# A nanobody against an archaeal restriction endonuclease

The target is a restriction endonuclease from Archaea, possibly a single domain of it: MSTPIGEVSLTKLSKNFLVHFLKKSHAKFKLIKNAKRISQDGETHKLDFLIIDKHTNEEVGVLLKDWNRSISITVVNSFINEIKELGLSSGILIGGRFSDSARTRAEDSAKVNLITRGRMVTWLVQHGIDVEP

The starting nanobody, numbered sequentially along its chain: QVQLQESGGGLVQPGGSLRLSCAASGSISKLYSMGWYRQAPGKQREPVAISIPWGLTYYAEPVKGRFTISRDNAQNKVYLQMNSLKPEDTAVYYCWLYDLDTDSESWGQGTQVTVSS

Nothing here rests on a binding measurement; every structure and every effect is a prediction.

## Y98W

In the starting design, our first incumbent, CDR3 residue Tyr98 rests against the target's Phe21 and Lys24 and hydrogen-bonds to Trp123 and His127. Gain, loss or no change from Y98W?

Result: No change in predicted binding, so Tyr98 stays. Tryptophan lies against the target's Lys24 and Ser25, giving up Phe21 and both hydrogen bonds. Its broader ring may compensate for those losses.

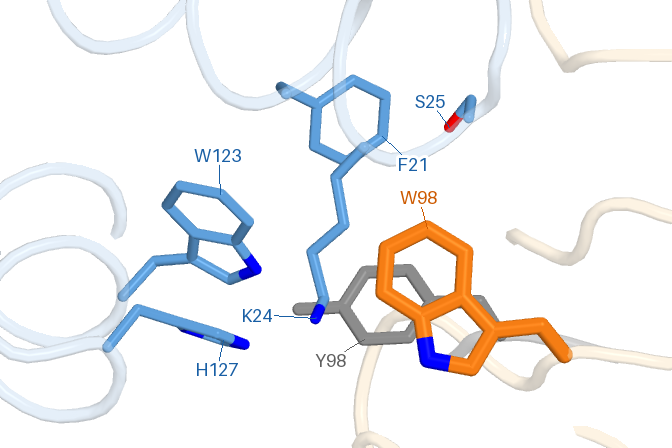
Y98W, with the old side chain in gray, the new one in orange, and target residues Phe21, Lys24, Ser25, Trp123 and His127 in blue. In every panel, a dashed line is a polar contact in that particular model; the text goes by what most predictions agree on, which may be fewer bonds.

## Y58F

Tyr58, in CDR2, leans on the target's loop residues His26 and Lys28. Is Y58F a help, a hindrance or neither?

Result: Neither, by the prediction, and the incumbent stands. Phenylalanine keeps both contacts, suggesting that the hydroxyl contributes little.

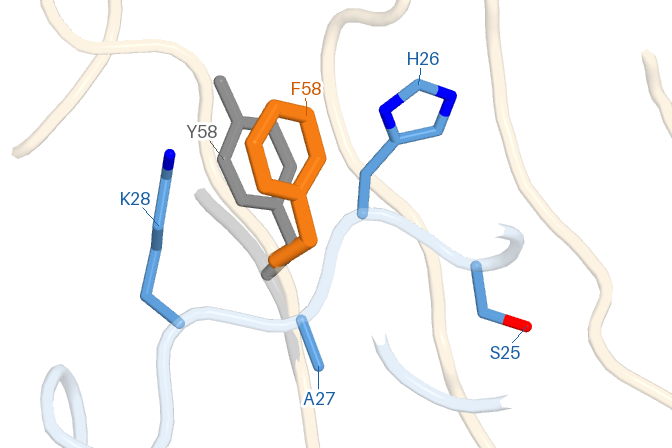
Y58F beside target residues His26 and Lys28.

## W54F and Y58F

Trp54, in CDR2, sits among the target's Leu18, Phe21, Leu22, Val60, Ile92, Asn113 and Ile115, its backbone hydrogen-bonded to Ser90. Tyr58 still meets His26 and Lys28. Does the W54F/Y58F mutant outperform the incumbent?

Result: Yes, it is predicted to bind better, and both mutations carry forward. Phe54 loses only the two leucine contacts, Phe58 keeps its partners, and the binder's Leu31 now reaches the target's Asn113. Since Y58F alone was neutral, W54F probably supplies the gain, perhaps because a smaller ring fits this mostly hydrophobic pocket more comfortably.

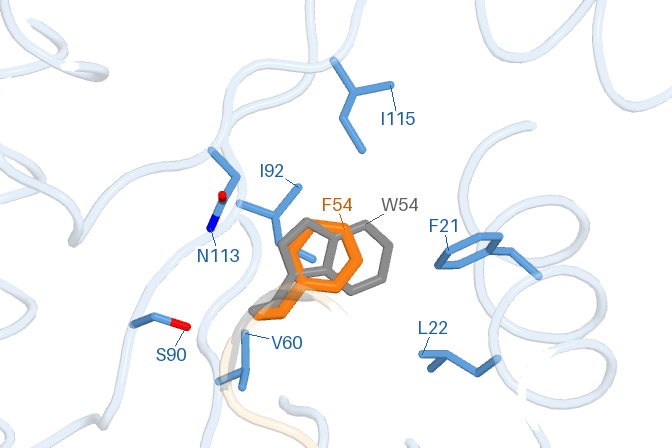
W54F among target residues Phe21, Val60, Ser90, Ile92, Asn113 and Ile115.

## D101Y

Asp101, in CDR3, holds the target's Arg119 through a salt bridge and a backbone hydrogen bond. What would you anticipate from D101Y?

Result: Essentially no change in modelled binding, so Asp101 remains. Tyrosine keeps the backbone bond, lies against Arg119 and hydrogen-bonds to the backbone of the target's Leu114. These contacts plausibly offset the lost charge pair.

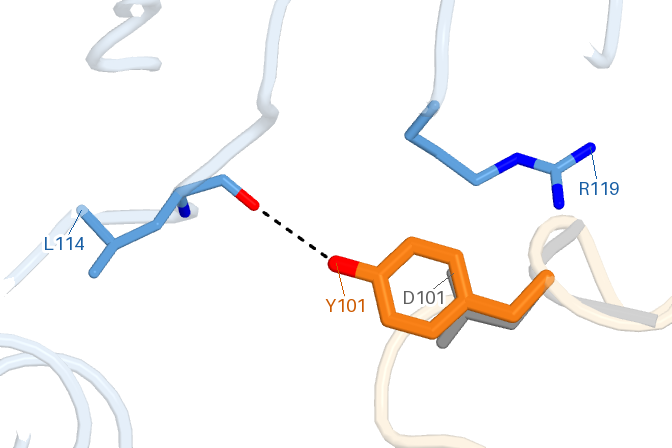
D101Y with target residues Leu114 and Arg119.

## F58M and L100I

Phe58 touches the target's His26 and Lys28. Leu100, in CDR3, nestles against Phe17, Phe21 and Trp123, with a backbone hydrogen bond to Arg119. Your verdict on F58M with L100I?

Result: Detrimental to predicted binding, and neither is kept. Met58 only grazes His26, while Ile100 retains the three aromatic partners but loses the hydrogen bond. The binder's Leu31, Pro47 and Tyr59 also lose contacts. A missing ring or a differently branched side chain could loosen the fit, but this mutant cannot separate the two.

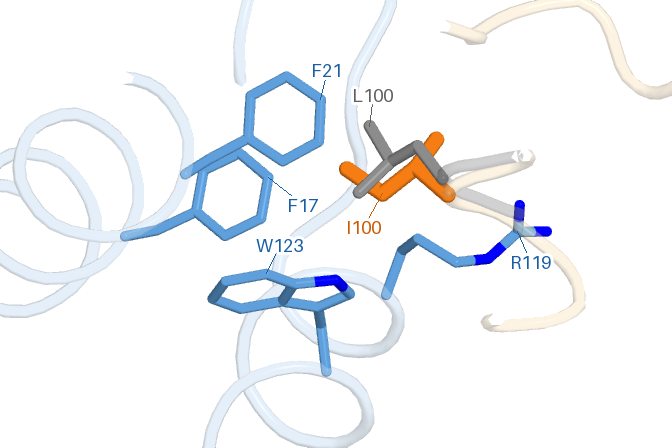
L100I with target residues Phe17, Phe21, Arg119 and Trp123.

## K30Y and I50L

Lys30, in CDR1, lies against the target's Glu107, and Ile50, in CDR2, meets His26. K30Y with I50L: keep or toss?

Result: Toss; computed binding worsens. Tyr30 merely brushes Glu107 and its neighbours in the target, while Leu50 still meets His26. The binder's Leu100 gains a backbone hydrogen bond, but its Leu31, Ser33 and Pro47 lose contacts. Removing a positive charge near a glutamate may hurt, though either mutation could be responsible.

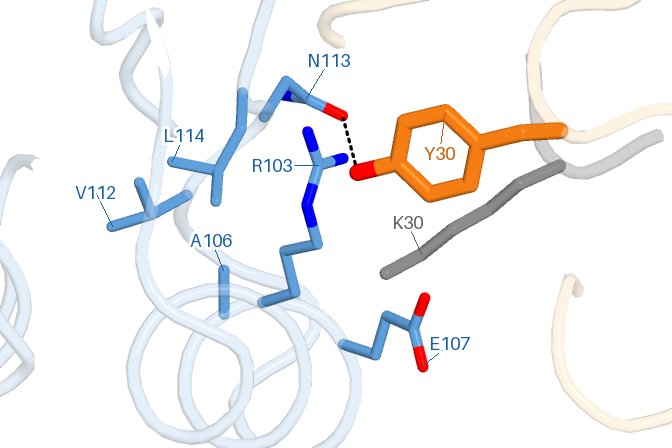
K30Y near target residues Glu107, Val112, Asn113 and Leu114.

## F54L and D103M

Phe54 occupies the target pocket lined by Phe21, Val60, Ile92, Asn113 and Ile115. Asp103, in CDR3, touches and hydrogen-bonds to His127. Gain, loss or no change from F54L with D103M?

Result: A large predicted loss, and both are discarded. No reliable binding arrangement emerges, so there are no new contacts to inspect. Leucine may underfill the pocket, and methionine is a poor hydrogen-bond partner, but neither is tested alone.

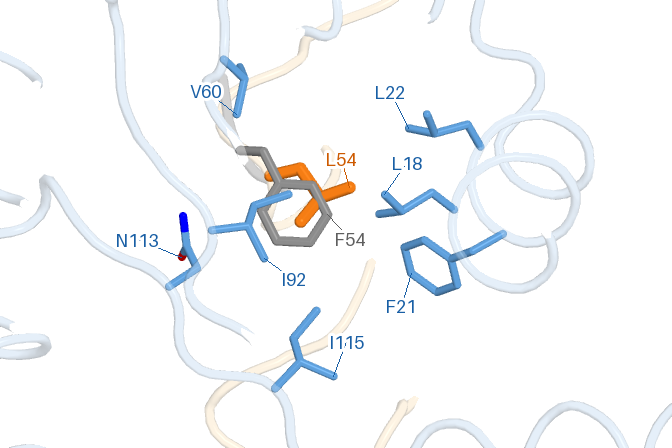
F54L with target residues Phe21, Val60, Ile92, Asn113 and Ile115.

## F54Y

Phe54 sits in that same pocket, its backbone bonded to the target's Ser90, and F54Y adds just a hydroxyl. A help, a hindrance or neither?

Result: A severe hindrance to predicted binding, so Phe54 stays. The mutant cannot be placed on the target with confidence. Since the larger tryptophan was accommodated, bulk alone is an unlikely cause; more plausibly, the hydroxyl points into a nonpolar spot with no partner.

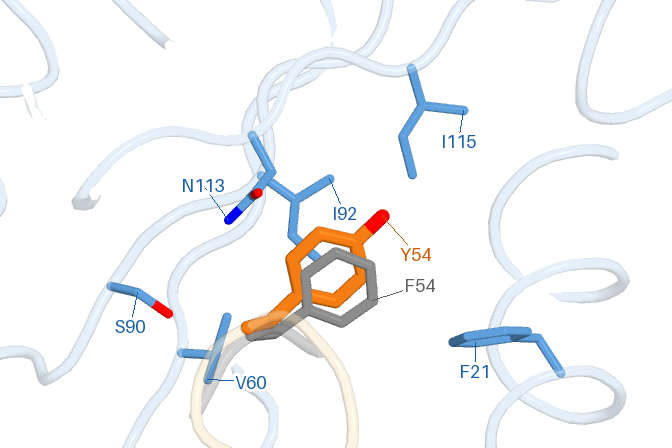
F54Y with target residues Phe21, Val60, Ser90, Ile92, Asn113 and Ile115.

## L31Y

Leu31, in CDR1, rests on Asn113 in a target strand. Does the L31Y mutant outperform the incumbent?

Result: No, it is predicted to underperform, and leucine remains. Tyrosine still touches Asn113, so the contacts do not explain the decline.

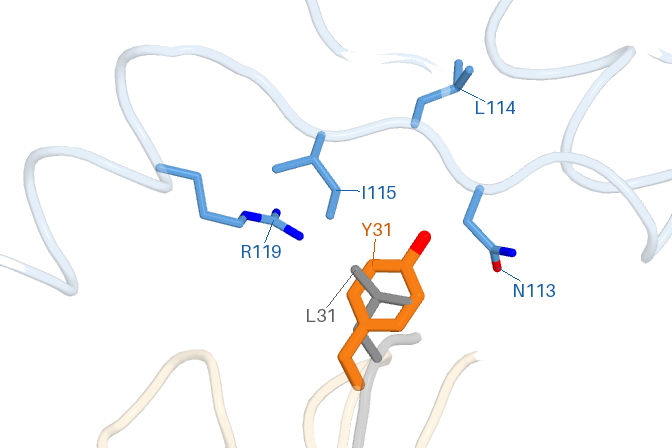
L31Y near target residues Asn113, Leu114 and Ile115.

## L56V

Leu56, in CDR2, tucks between the target's helical Leu22 and strand residues Ile51, Asp53 and Val60. What outcome would you anticipate from L56V?

Result: A steep decline in modelled binding, and the incumbent holds. The complex is too uncertain to interpret. Valine is also hydrophobic, but it is shorter and branches next to the backbone, so it probably cannot reach into this recess.

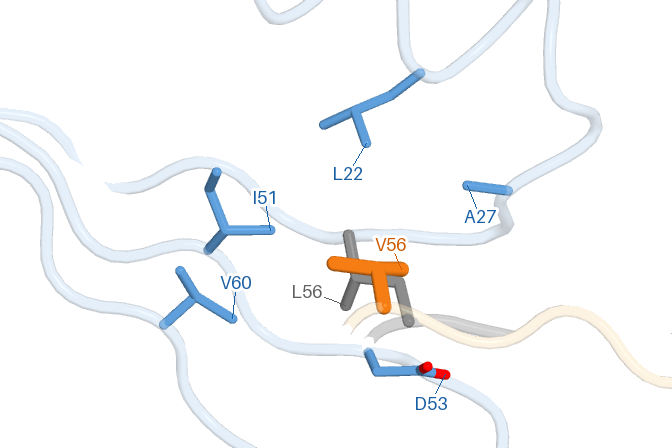
L56V with target residues Leu22, Ile51, Asp53 and Val60.

## P53A

Pro53, in CDR2, touches the target's Phe21 and sits directly before the binder's Phe54. Verdict on P53A?

Result: Highly beneficial to predicted binding, and this mutant becomes the incumbent. Alanine keeps the Phe21 contact, and Phe54 now also reaches the target's Phe17. Removing proline's backbone constraint may let the loop seat that ring better. The gain comes even though the binder's Ser33, Tyr37 and Ile50 lose their contacts with the target's Ser25 and His26.

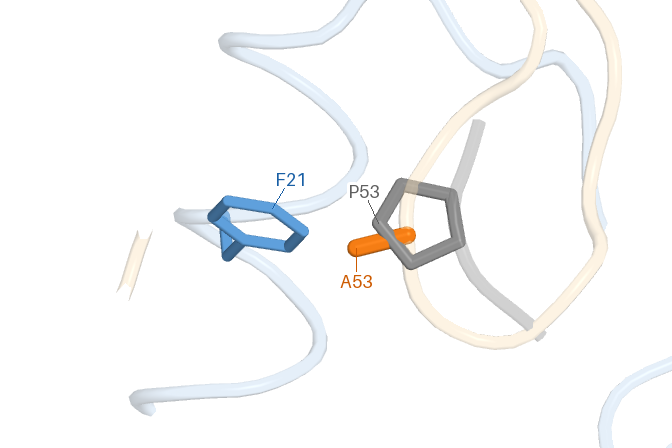
P53A against target residue Phe21.

## Y59R

Tyr59, in CDR2, makes only glancing contact with His55 in a target loop. Y59R: keep or toss?

Result: Toss; predicted binding worsens sharply. Arginine skims the target's Thr56 instead. The binder's Leu56 gains contact with Val60, while its Asp101 loses the backbone bond to Arg119. These small shifts do not readily explain so large a drop.

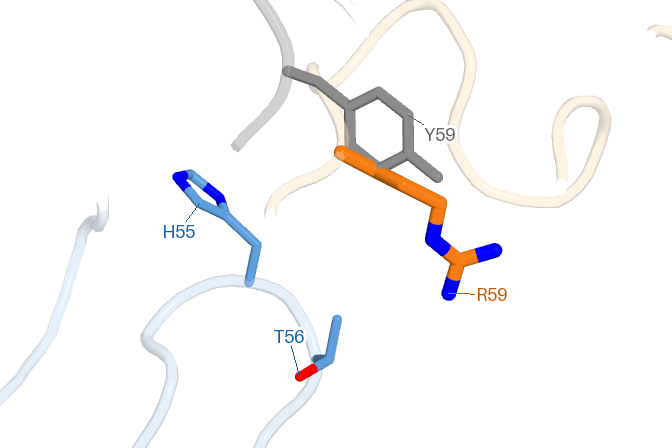
Y59R near target residues His55 and Thr56.

## L31S

Leu31 still rests on the target's Asn113, and serine would be smaller and polar. Gain, loss or no change from L31S?

Result: A loss in computed binding, so Leu31 stays. Serine leaves Asn113 and only just reaches the target's Leu114. With tyrosine also worse, this position appears to prefer a medium-sized, nonpolar side chain.

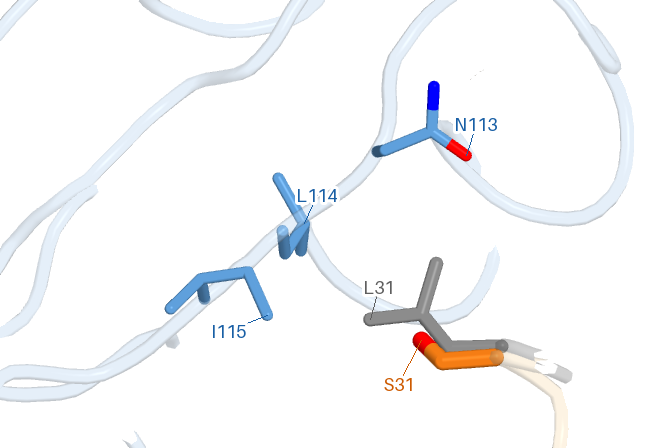
L31S near target residues Asn113, Leu114 and Ile115.

## L31T and I52H

Leu31 meets the target's Asn113, while Ile52, in CDR2, lies across Phe21, Ser25 and Ala27. Is L31T with I52H a help, a hindrance or neither?

Result: A major hindrance, as predicted, and both are dropped. No dependable complex is obtained. Threonine may share serine's shortcomings, and a polar histidine ring may fit poorly where isoleucine sat, but their separate effects are unknown.

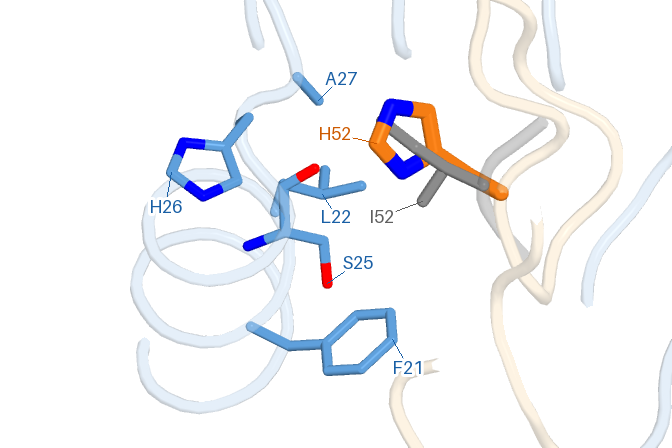
I52H with target residues Phe21, Ser25 and Ala27.

## Y98F

In the present incumbent, Tyr98 touches the target's Phe21 and hydrogen-bonds to Trp123. Does the Y98F mutant outperform it?

Result: No, it is predicted to underperform badly, and Tyr98 is retained. Phenylalanine loses both partners and settles against the target's Lys24. New contacts from the binder's Ser33, Tyr37 and Phe54 do not rescue it. The hydroxyl may hold the ring in place, yet tryptophan lost the same bond harmlessly in the starting design. Either its larger ring compensated or the bond matters more now.

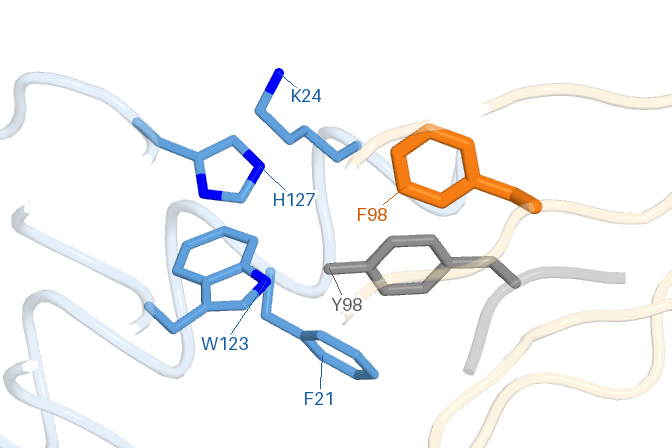
Y98F with target residues Phe21, Lys24, Trp123 and His127.

## D101E

Asp101 now reaches the target's Arg119 only through a backbone hydrogen bond. What would you anticipate from D101E?

Result: An improvement in predicted binding, and the mutant becomes the incumbent. Glutamate lies along Arg119 and forms a salt bridge in place of the backbone bond. Its extra methylene probably supplies the reach needed to pair the charges.

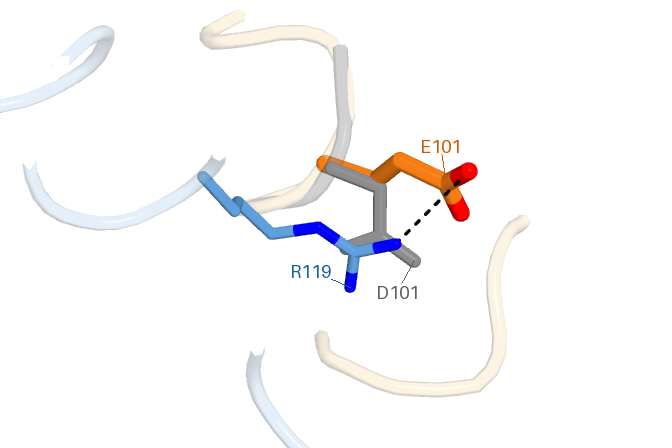
D101E with target residue Arg119.

## L100K

Leu100 sits against the target's aromatic cluster of Phe17, Phe21 and Trp123. Your verdict on L100K?

Result: Strongly detrimental to predicted binding, so leucine stays. The mutant finds no trustworthy position on the target. Burying a charge in this hydrophobic patch, near the target's positive Arg119, is likely to be costly.

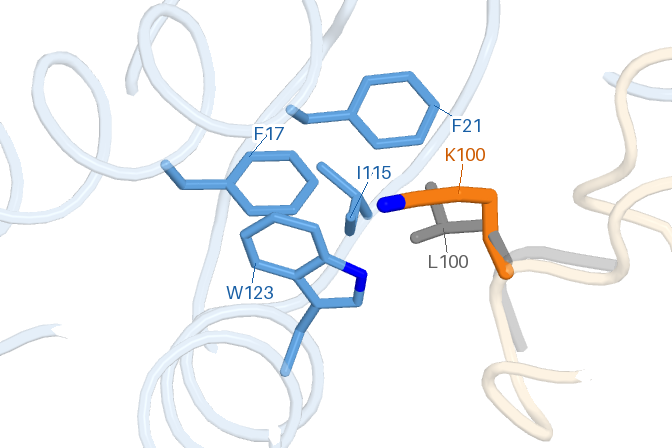
L100K, laid onto the earlier design's pose, with target residues Phe17, Phe21, Ile115 and Trp123.

## What this target wants from a binder

The best design carries P53A, W54F, Y58F and D101E, and is predicted to bind far better than the start, with a confidently modelled interface: QVQLQESGGGLVQPGGSLRLSCAASGSISKLYSMGWYRQAPGKQREPVAISIAFGLTFYAEPVKGRFTISRDNAQNKVYLQMNSLKPEDTAVYYCWLYDLETDSESWGQGTQVTVSS

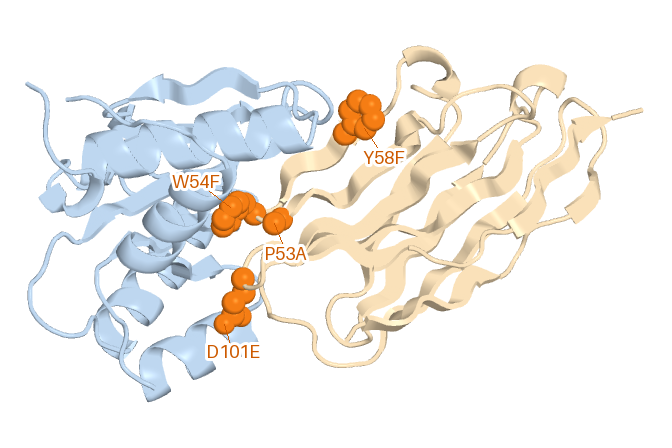
The whole final complex, with the target pale blue, the binder pale orange, and side chains that differ from the start as orange spheres.

The predictions favor a closely fitted hydrophobic core around the target's Phe21. In the binder, that means phenylalanine at 54, alanine rather than proline at 53, and leucines at 56 and 100, with Ile52 alongside.

Around that core, they favor leucine at binder position 31 against the target's Asn113, tyrosine at 98 bonded to Trp123, and glutamate at 101 paired with Arg119. Either phenylalanine or tyrosine serves at 58, beside the target's His26. The binder's Lys30 and Asp103 meet the target's Glu107 and His127, though neither is changed on its own.

The predictions argue against adding a hydroxyl at binder position 54 or removing the one at 98, shortening Leu56, putting a positive charge at 100, and replacing Leu31 with something much larger or smaller. They also disfavor arginine in place of Tyr59, however lightly that tyrosine touches the target.